How can a small protein hold on to a surface where nonpolar side chains lie among charged groups and exposed backbone? Covering the first releases water, but covering the others costs hydrogen bonds. The target here is a pyridoxamine 5'-phosphate oxidase family protein from Actinomycetes, possibly one domain of it, and the binder is a 64-residue minibinder.

Target: MNAARGLPEEVAALLRGSPDADIRAAVAHAGAEQAFPFLTVDGHGCPHSALLSRTELEPAPATGLLLAVVSGTRTRANLERDGRAGLIAVHGTVCSHLTLRLVGSRVISGESGSVLGCAFAVESHTAASLDIPLSPLGFRADGHIARLARIEQWERTATALATLRSAYGGEV

Starting binder: SEDDVDFSGGELLFESKSGIKVFKLKKGYVKLTFSSGEEVIFKPFNEEDREWLIEFFIDNFKDQ

This is the structural model for those sequences.
Amino acid sequence: MNAARGLPEEVAALLRGSPDADIRAAVAHAGAEQAFPFLTVDGHGCPHSALLSRTELEPAPATGLLLAVVSGTRTRANLERDGRAGLIAVHGTVCSHLTLRLVGSRVISGESGSVLGCAFAVESHTAASLDIPLSPLGFRADGHIARLARIEQWERTATALATLRSAYGGEV
Amino acid sequence: SEDDVDFSGGELLFESKSGIKVFKLKKGYVKLTFSSGEEVIFKPFNEEDREWLIEFFIDNFKDQ
């Protein structure tokens, strides 16, 4: 099992090396900076968008699933009502659009509140090539205070992903 | 609660060459078991999503 099942390899490569149980490695990984638009359906049937980082996303190759940690209140409510989602990933000259189905979730509680851990099956993907290099949306943590705040968030996210990996990752 | 569901049984729908099994369980659940002994349990939103998920797993594992 060398690659995520159900994900395009180009998307899985952007997420490869996802944080493990080592919190410092998870924080270093967060510096990899692409922001992934994450789409859900609100109570009126309209698209709602959030930005996820690669520290909130992890392929689960043994089950062929994509694991995600979701903290935004509206995004969580949308997923609890309607398990349909989308992810946008940019790689080179290509913009990949994934449609996702929520197939499992659990609320993961911590000291600072809770997040929704999600397991998604990839329902479909399309790739749009523009024949020119693309610049993805990105996160940038400038300065010491912002970087520390980012690191603390990533530590919670890495712990949540480890829980999801145990629950939905399969194969041991 | 989860204690009311017997995850140990179910209708076996598919087994891959590598020993991955896909089960349809009561109360809308889907179970995967791996040759390692690991079990993974899913609860799709409804029966349509359950049937879709079963097909998804069978398609992904039939080459294994």

All structures and outcomes are computed predictions, untested by experiment. Each mutant carries substitutions in the binder and is compared with the parent sequence, the best design so far.

## Mutant 1

Q: F45 lies against target E80, D82, G83 and L102, and W52 against target R101, A121 and E123. What does F45T+W52H do?

A: Computed binding goes down sharply, leaving no reliable pose. Both substitutions remove aromatic surface, but their effects cannot be separated here.

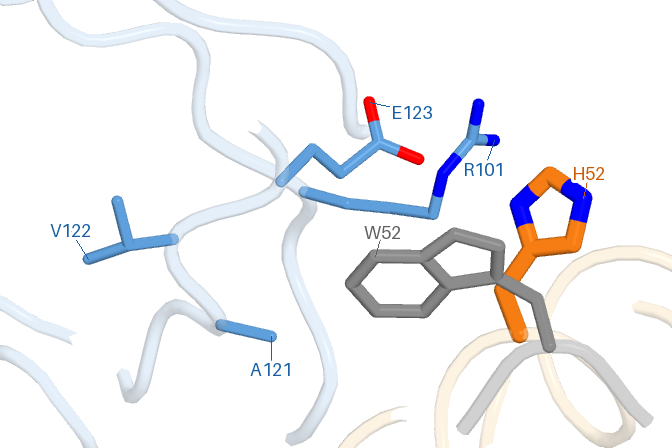
W52H near target R101, A121 and E123, with the old side chain gray, the new one orange and target residues blue. Each close-up shows one of several predicted models, with close polar atoms joined by dashes; only those that persist from model to model count as bonds in the text.

## Mutant 2

Q: E38, on a binder strand, rests on target G170. How does E38F fare?

A: Computed binding goes down. The ring reaches target G170 and E171, but this acidic loop may suit a polar neighbor better.

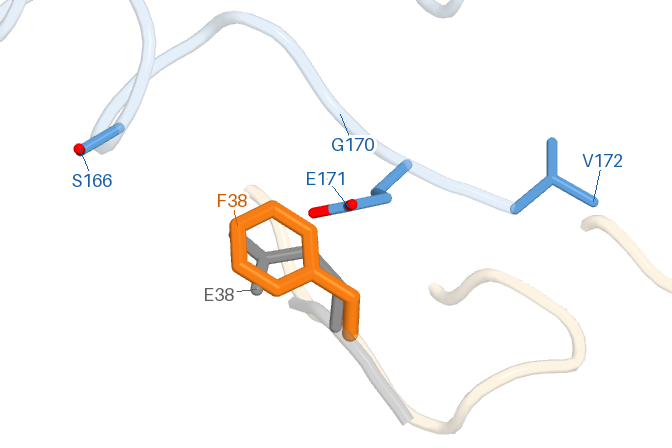
E38F beside target G170 and E171.

## Mutant 3

Q: V40 packs against target Y168, and F45 covers target E80, D82, G83 and L102. What follows from V40L+F45S?

A: Computed binding goes up, and this becomes the parent sequence. L40 spans target Y168 and G170, while S45 only grazes target G83 and L102. Binder S36 gains a hydrogen bond to target E171, though binder F34 loses contacts. Leucine's reach may help, as may removing a ring from beside acidic residues.

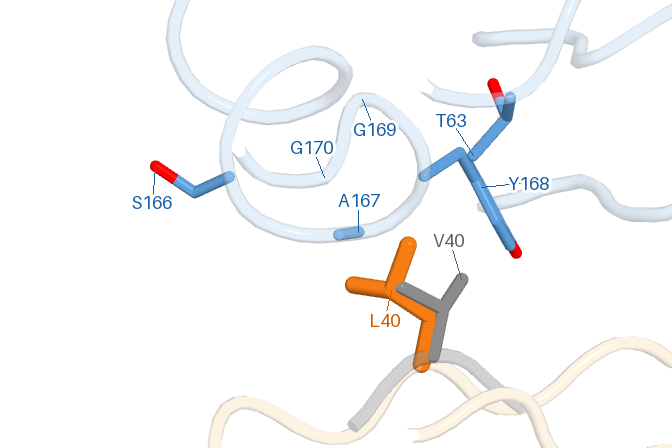
V40L beside target Y168 and G170.

## Mutant 4

Q: F42 contacts target L65, V103 and Y168. What is the effect of F42V?

A: A large drop in computed binding follows, with no dependable pose. Valine is probably too short to bridge this hydrophobic patch.

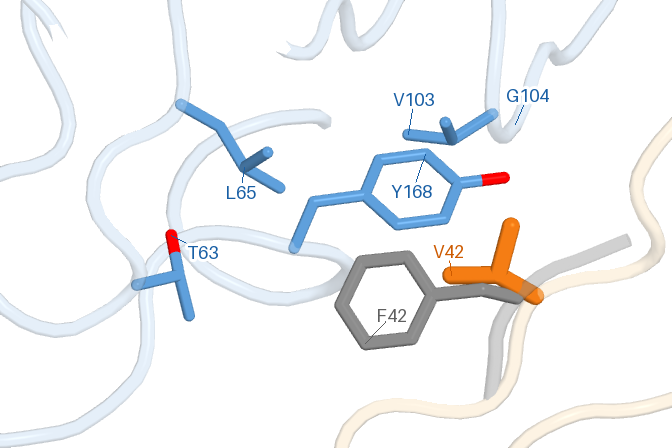
F42V, overlaid on the parent pose, with target L65, V103 and Y168.

## Mutant 5

Q: L32 brushes target T63, and F56 sits against target R5, L65 and A121. What about L32Y+F56H?

A: Computed binding falls steeply, and the pose becomes uncertain. Histidine may be too polar for the nonpolar contacts, or tyrosine too bulky for position 32.

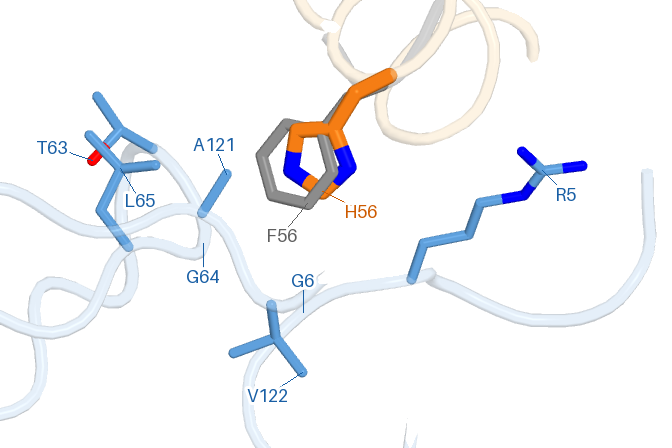
F56H among target R5, L65 and A121.

## Mutant 6

Q: L32 grazes target T63, and K43 forms a backbone-to-backbone hydrogen bond with target V103. What does L32I+K43R do?

A: Despite the conservative chemistry, computed binding goes far down. I32 has no stable target contact, and R43 only skims target V103. Losing the backbone bond could explain this, though either substitution might cause that loss.

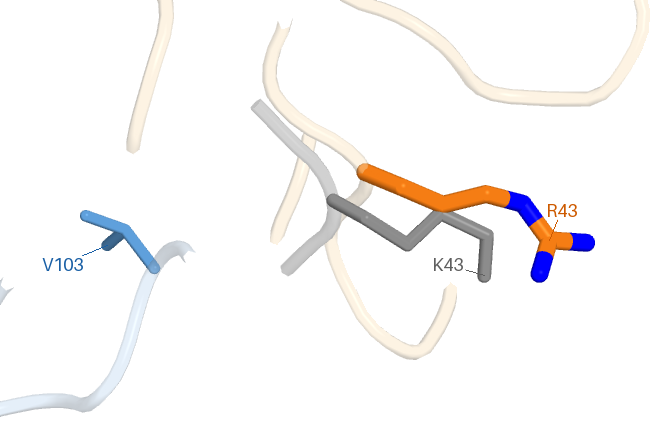
K43R beside target V103.

## Mutant 7

Q: S45 lightly touches target G83 and L102, and L53 rests on target V103. How does S45V+L53H compare?

A: Computed binding goes down. V45 packs more closely on the same residues, H53 still meets target V103, and new hydrogen bonds appear elsewhere. However, binder F56 and D59 lose touch with target R5, and a polar ring may be a poor cover for valine.

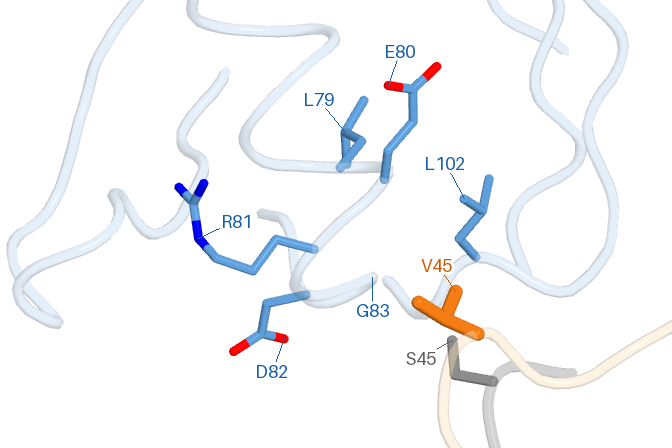
S45V near target G83 and L102.

## Mutant 8

Q: F61, in the binder helix, makes faint contact with target A62 and T63. What happens with F61D?

A: Computed binding plunges, and no convincing pose remains. Such faint contacts hardly explain it; the ring may support the binder's own fold.

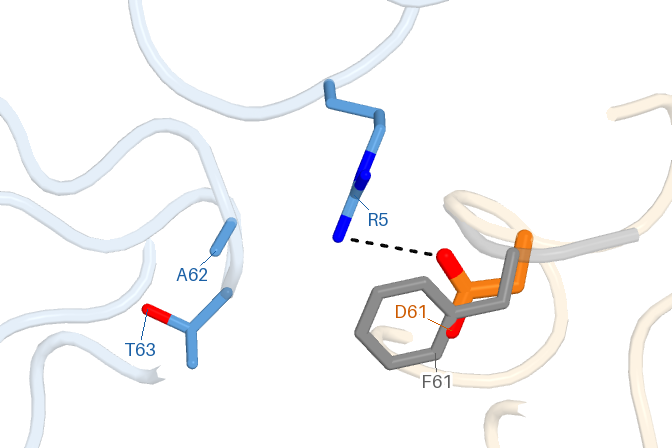
F61D near target A62 and T63.

## Mutant 9

Q: F34 lies on target G170, and L53 on target V103. What comes of F34Y+L53E?

A: The pose turns unreliable as computed binding goes sharply down. Burying a carboxylate against valine is a likely cost, although the added hydroxyl could also contribute.

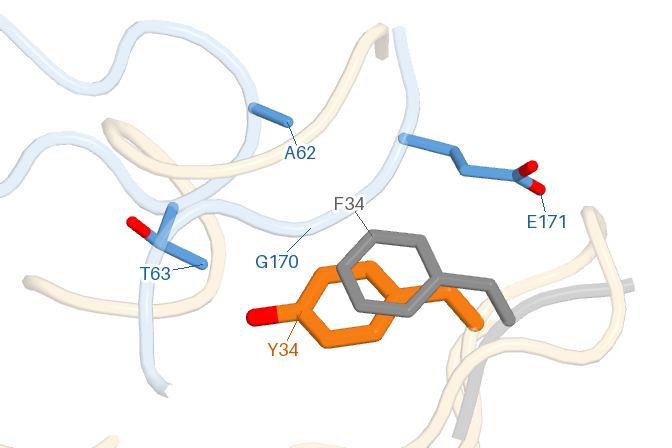
F34Y, overlaid on the parent pose, near target G170 and E171.

## Mutant 10

Q: L40 touches target Y168 and G170, and F42 touches target L65, V103 and Y168. What does L40Q+F42L do?

A: Computed binding goes down a long way. Q40 keeps its neighbors and hydrogen-bonds to the target Y168 backbone, but L42 reaches only target Y168. Together with F42V, this suggests that position 42 needs the full ring, though Q40 may share responsibility.

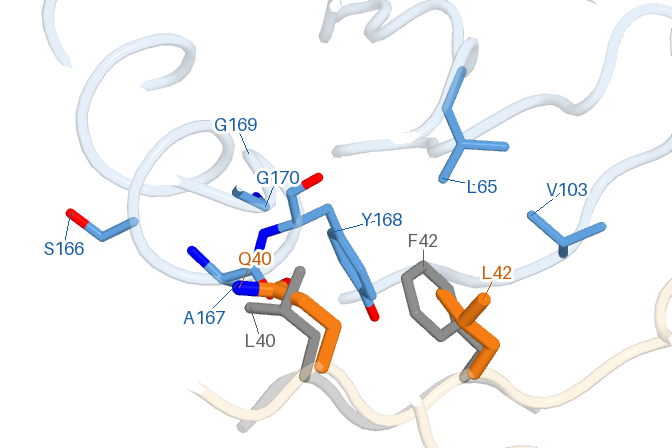
L40Q+F42L with target L65, V103, Y168 and G170.

## Mutant 11

Q: P44 skims target L102 and V103, while W52 covers target R101, A121, V122 and E123. How does P44R+W52Y fare?

A: Computed binding drops heavily, without a trustworthy pose. Tyrosine may cover too little, or losing proline may loosen the loop beside the backbone hydrogen bond.

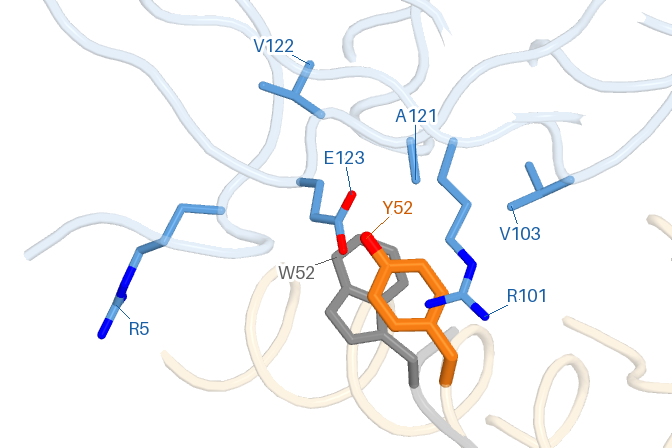
W52Y against target R101, A121, V122 and E123.

## Mutant 12

Q: S36 hydrogen-bonds to target E171, and D49 forms salt bridges with target R84 and R101. What about S36Y+D49T?

A: Computed binding goes down. Y36 merely leans on target E171, and T49 hydrogen-bonds to target R101. A neutral hydroxyl probably cannot replace a carboxylate between arginines, though the lost serine bond may matter too.

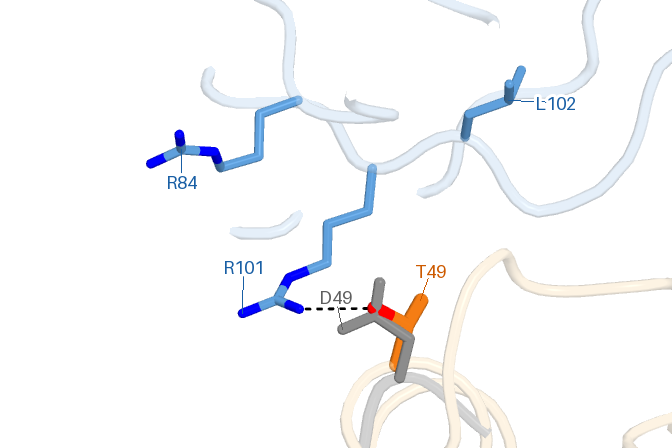
D49T near target R84 and R101.

## Mutant 13

Q: E2, near the binder's N-terminus, grazes target R106. What does E2F change?

A: The result is lower computed binding. F2 touches the arginine just as lightly, so the contacts offer little explanation; a loose charge attraction may be lost.

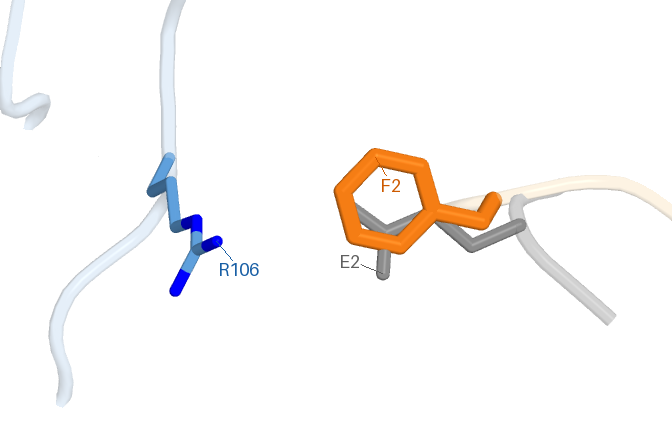
E2F beside target R106.

## Mutant 14

Q: F57, in the helix, brushes target T63 and L65. What is the effect of F57Y?

A: Computed binding goes far down, and the pose is in doubt. The only addition is a hydroxyl, which may lack room or a partner in this nonpolar setting.

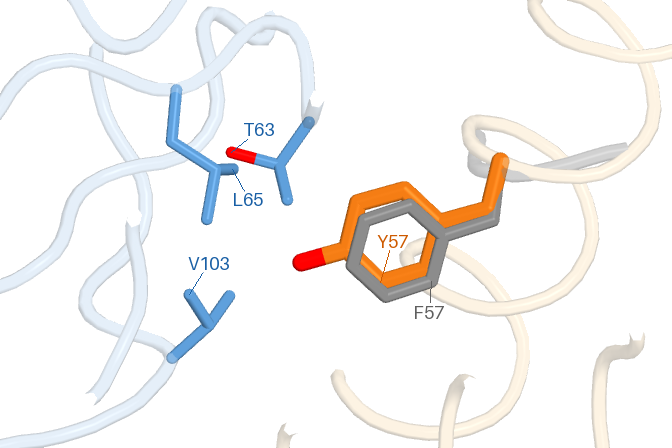
F57Y, overlaid on the parent pose, with target T63, L65 and V103.

## Mutant 15

Q: S36 bonds to target E171, and F56 contacts target R5, L65 and A121. How does S36F+F56Y compare?

A: Computed binding goes down. F36 scarcely reaches target E171. Y56 keeps target A121 and hydrogen-bonds to the target G64 backbone, but leaves target R5 and L65. The new bond apparently fails to offset the losses.

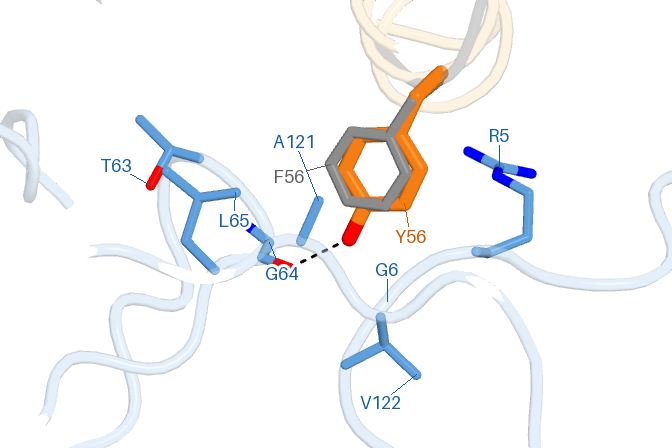
F56Y near target G64, L65 and A121.

## Mutant 16

Q: E38 sits against the like charge of target E171, and N60 rests on target R5. What follows from E38Q+N60Q?

A: Computed binding goes up, giving a new parent sequence. Q38 packs against target G170 and E171 and hydrogen-bonds to the target S166 backbone. Q60 lightly touches target R5, P61, T63 and G64. Relieving repulsion while staying polar is a plausible cause, but neither substitution is tested alone.

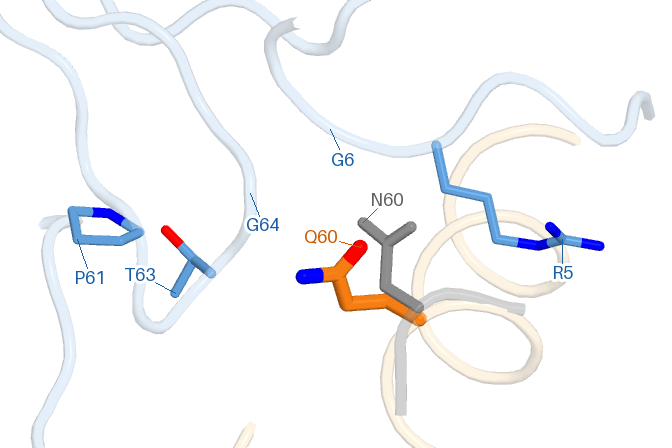
N60Q near target R5, P61, T63 and G64.

## Mutant 17

Q: L32 makes only light contact with target T63. What does L32K do?

A: Computed binding sinks sharply, even though K32 hydrogen-bonds to the target A62 backbone. Binder F57 loses target L65, and binder F34 loses target E171. Leucine may hold these rings in place, which would also fit the tyrosine and isoleucine mutants.

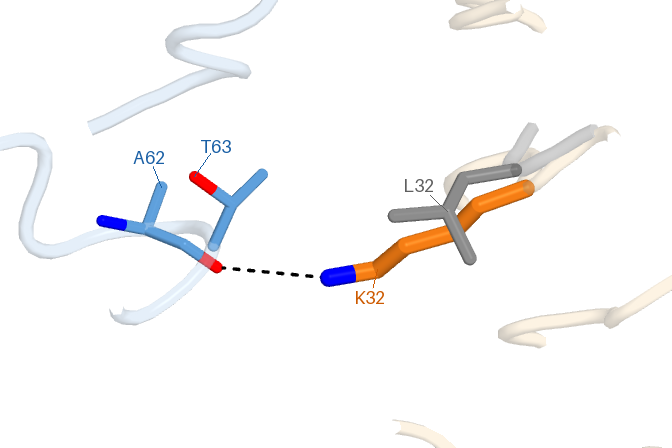
L32K beside target A62 and T63.

## Mutant 18

Q: Q60 skims target R5, P61, T63 and G64. How does Q60F fare?

A: Computed binding goes up, and the substitution is kept. F60 packs against target R5, G6, A62, T63 and G64. A flat ring probably suits these loops, where glycines and small side chains leave the backbone accessible.

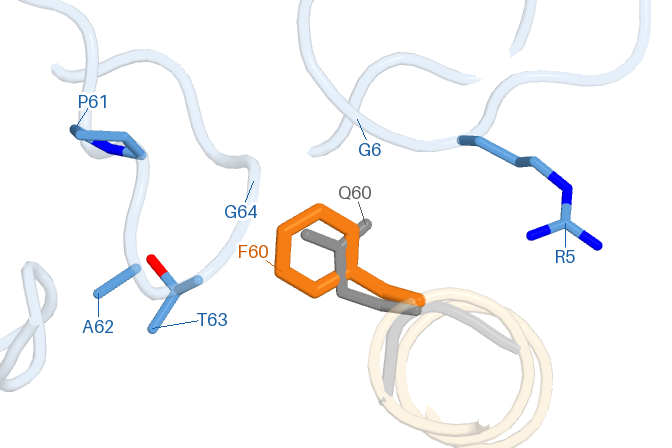
Q60F among target R5, G6, A62, T63 and G64.

## What the target wants

The best design is mutant 18, carrying E38Q+V40L+F45S+N60F relative to the start. Its computed binding is far higher, and its interface is confidently predicted.

Final binder: SEDDVDFSGGELLFESKSGIKVFKLKKGYVKLTFSSGQELIFKPSNEEDREWLIEFFIDFFKDQ

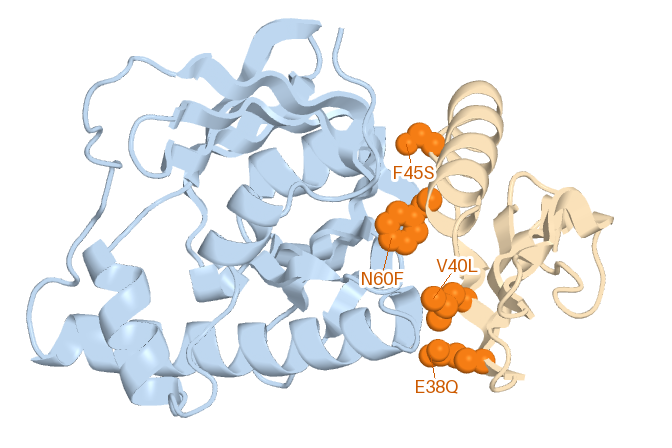
The final complex, with the target pale blue, the binder pale orange and side chains that differ from the start as orange spheres.

The predictions favor a hydrophobic center, with binder F42, L53, F56 and F57 over target L65, V103 and A121, and binder L40 beside F42 on target Y168. Binder W52 covers target R101 through its side chain and extends to target A121, V122 and E123, while binder F60 lies over the target loops bearing G6 and G64.

Around that center, they favor an acid at binder position 49 for target R84 and R101, and neutral polar residues at binder positions 36 and 38 for target E171. Binder K43 supplies a backbone bond to target V103, and a small serine suffices at binder position 45. Several of these preferences rest on paired substitutions and remain tentative.

The predictions argue against shrinking the central rings, putting polar groups into the hydrophobic center, or replacing binder L32 and F61, whose light target contacts may hide structural roles. An extra hydrogen bond does not reliably raise computed binding when packing is lost elsewhere.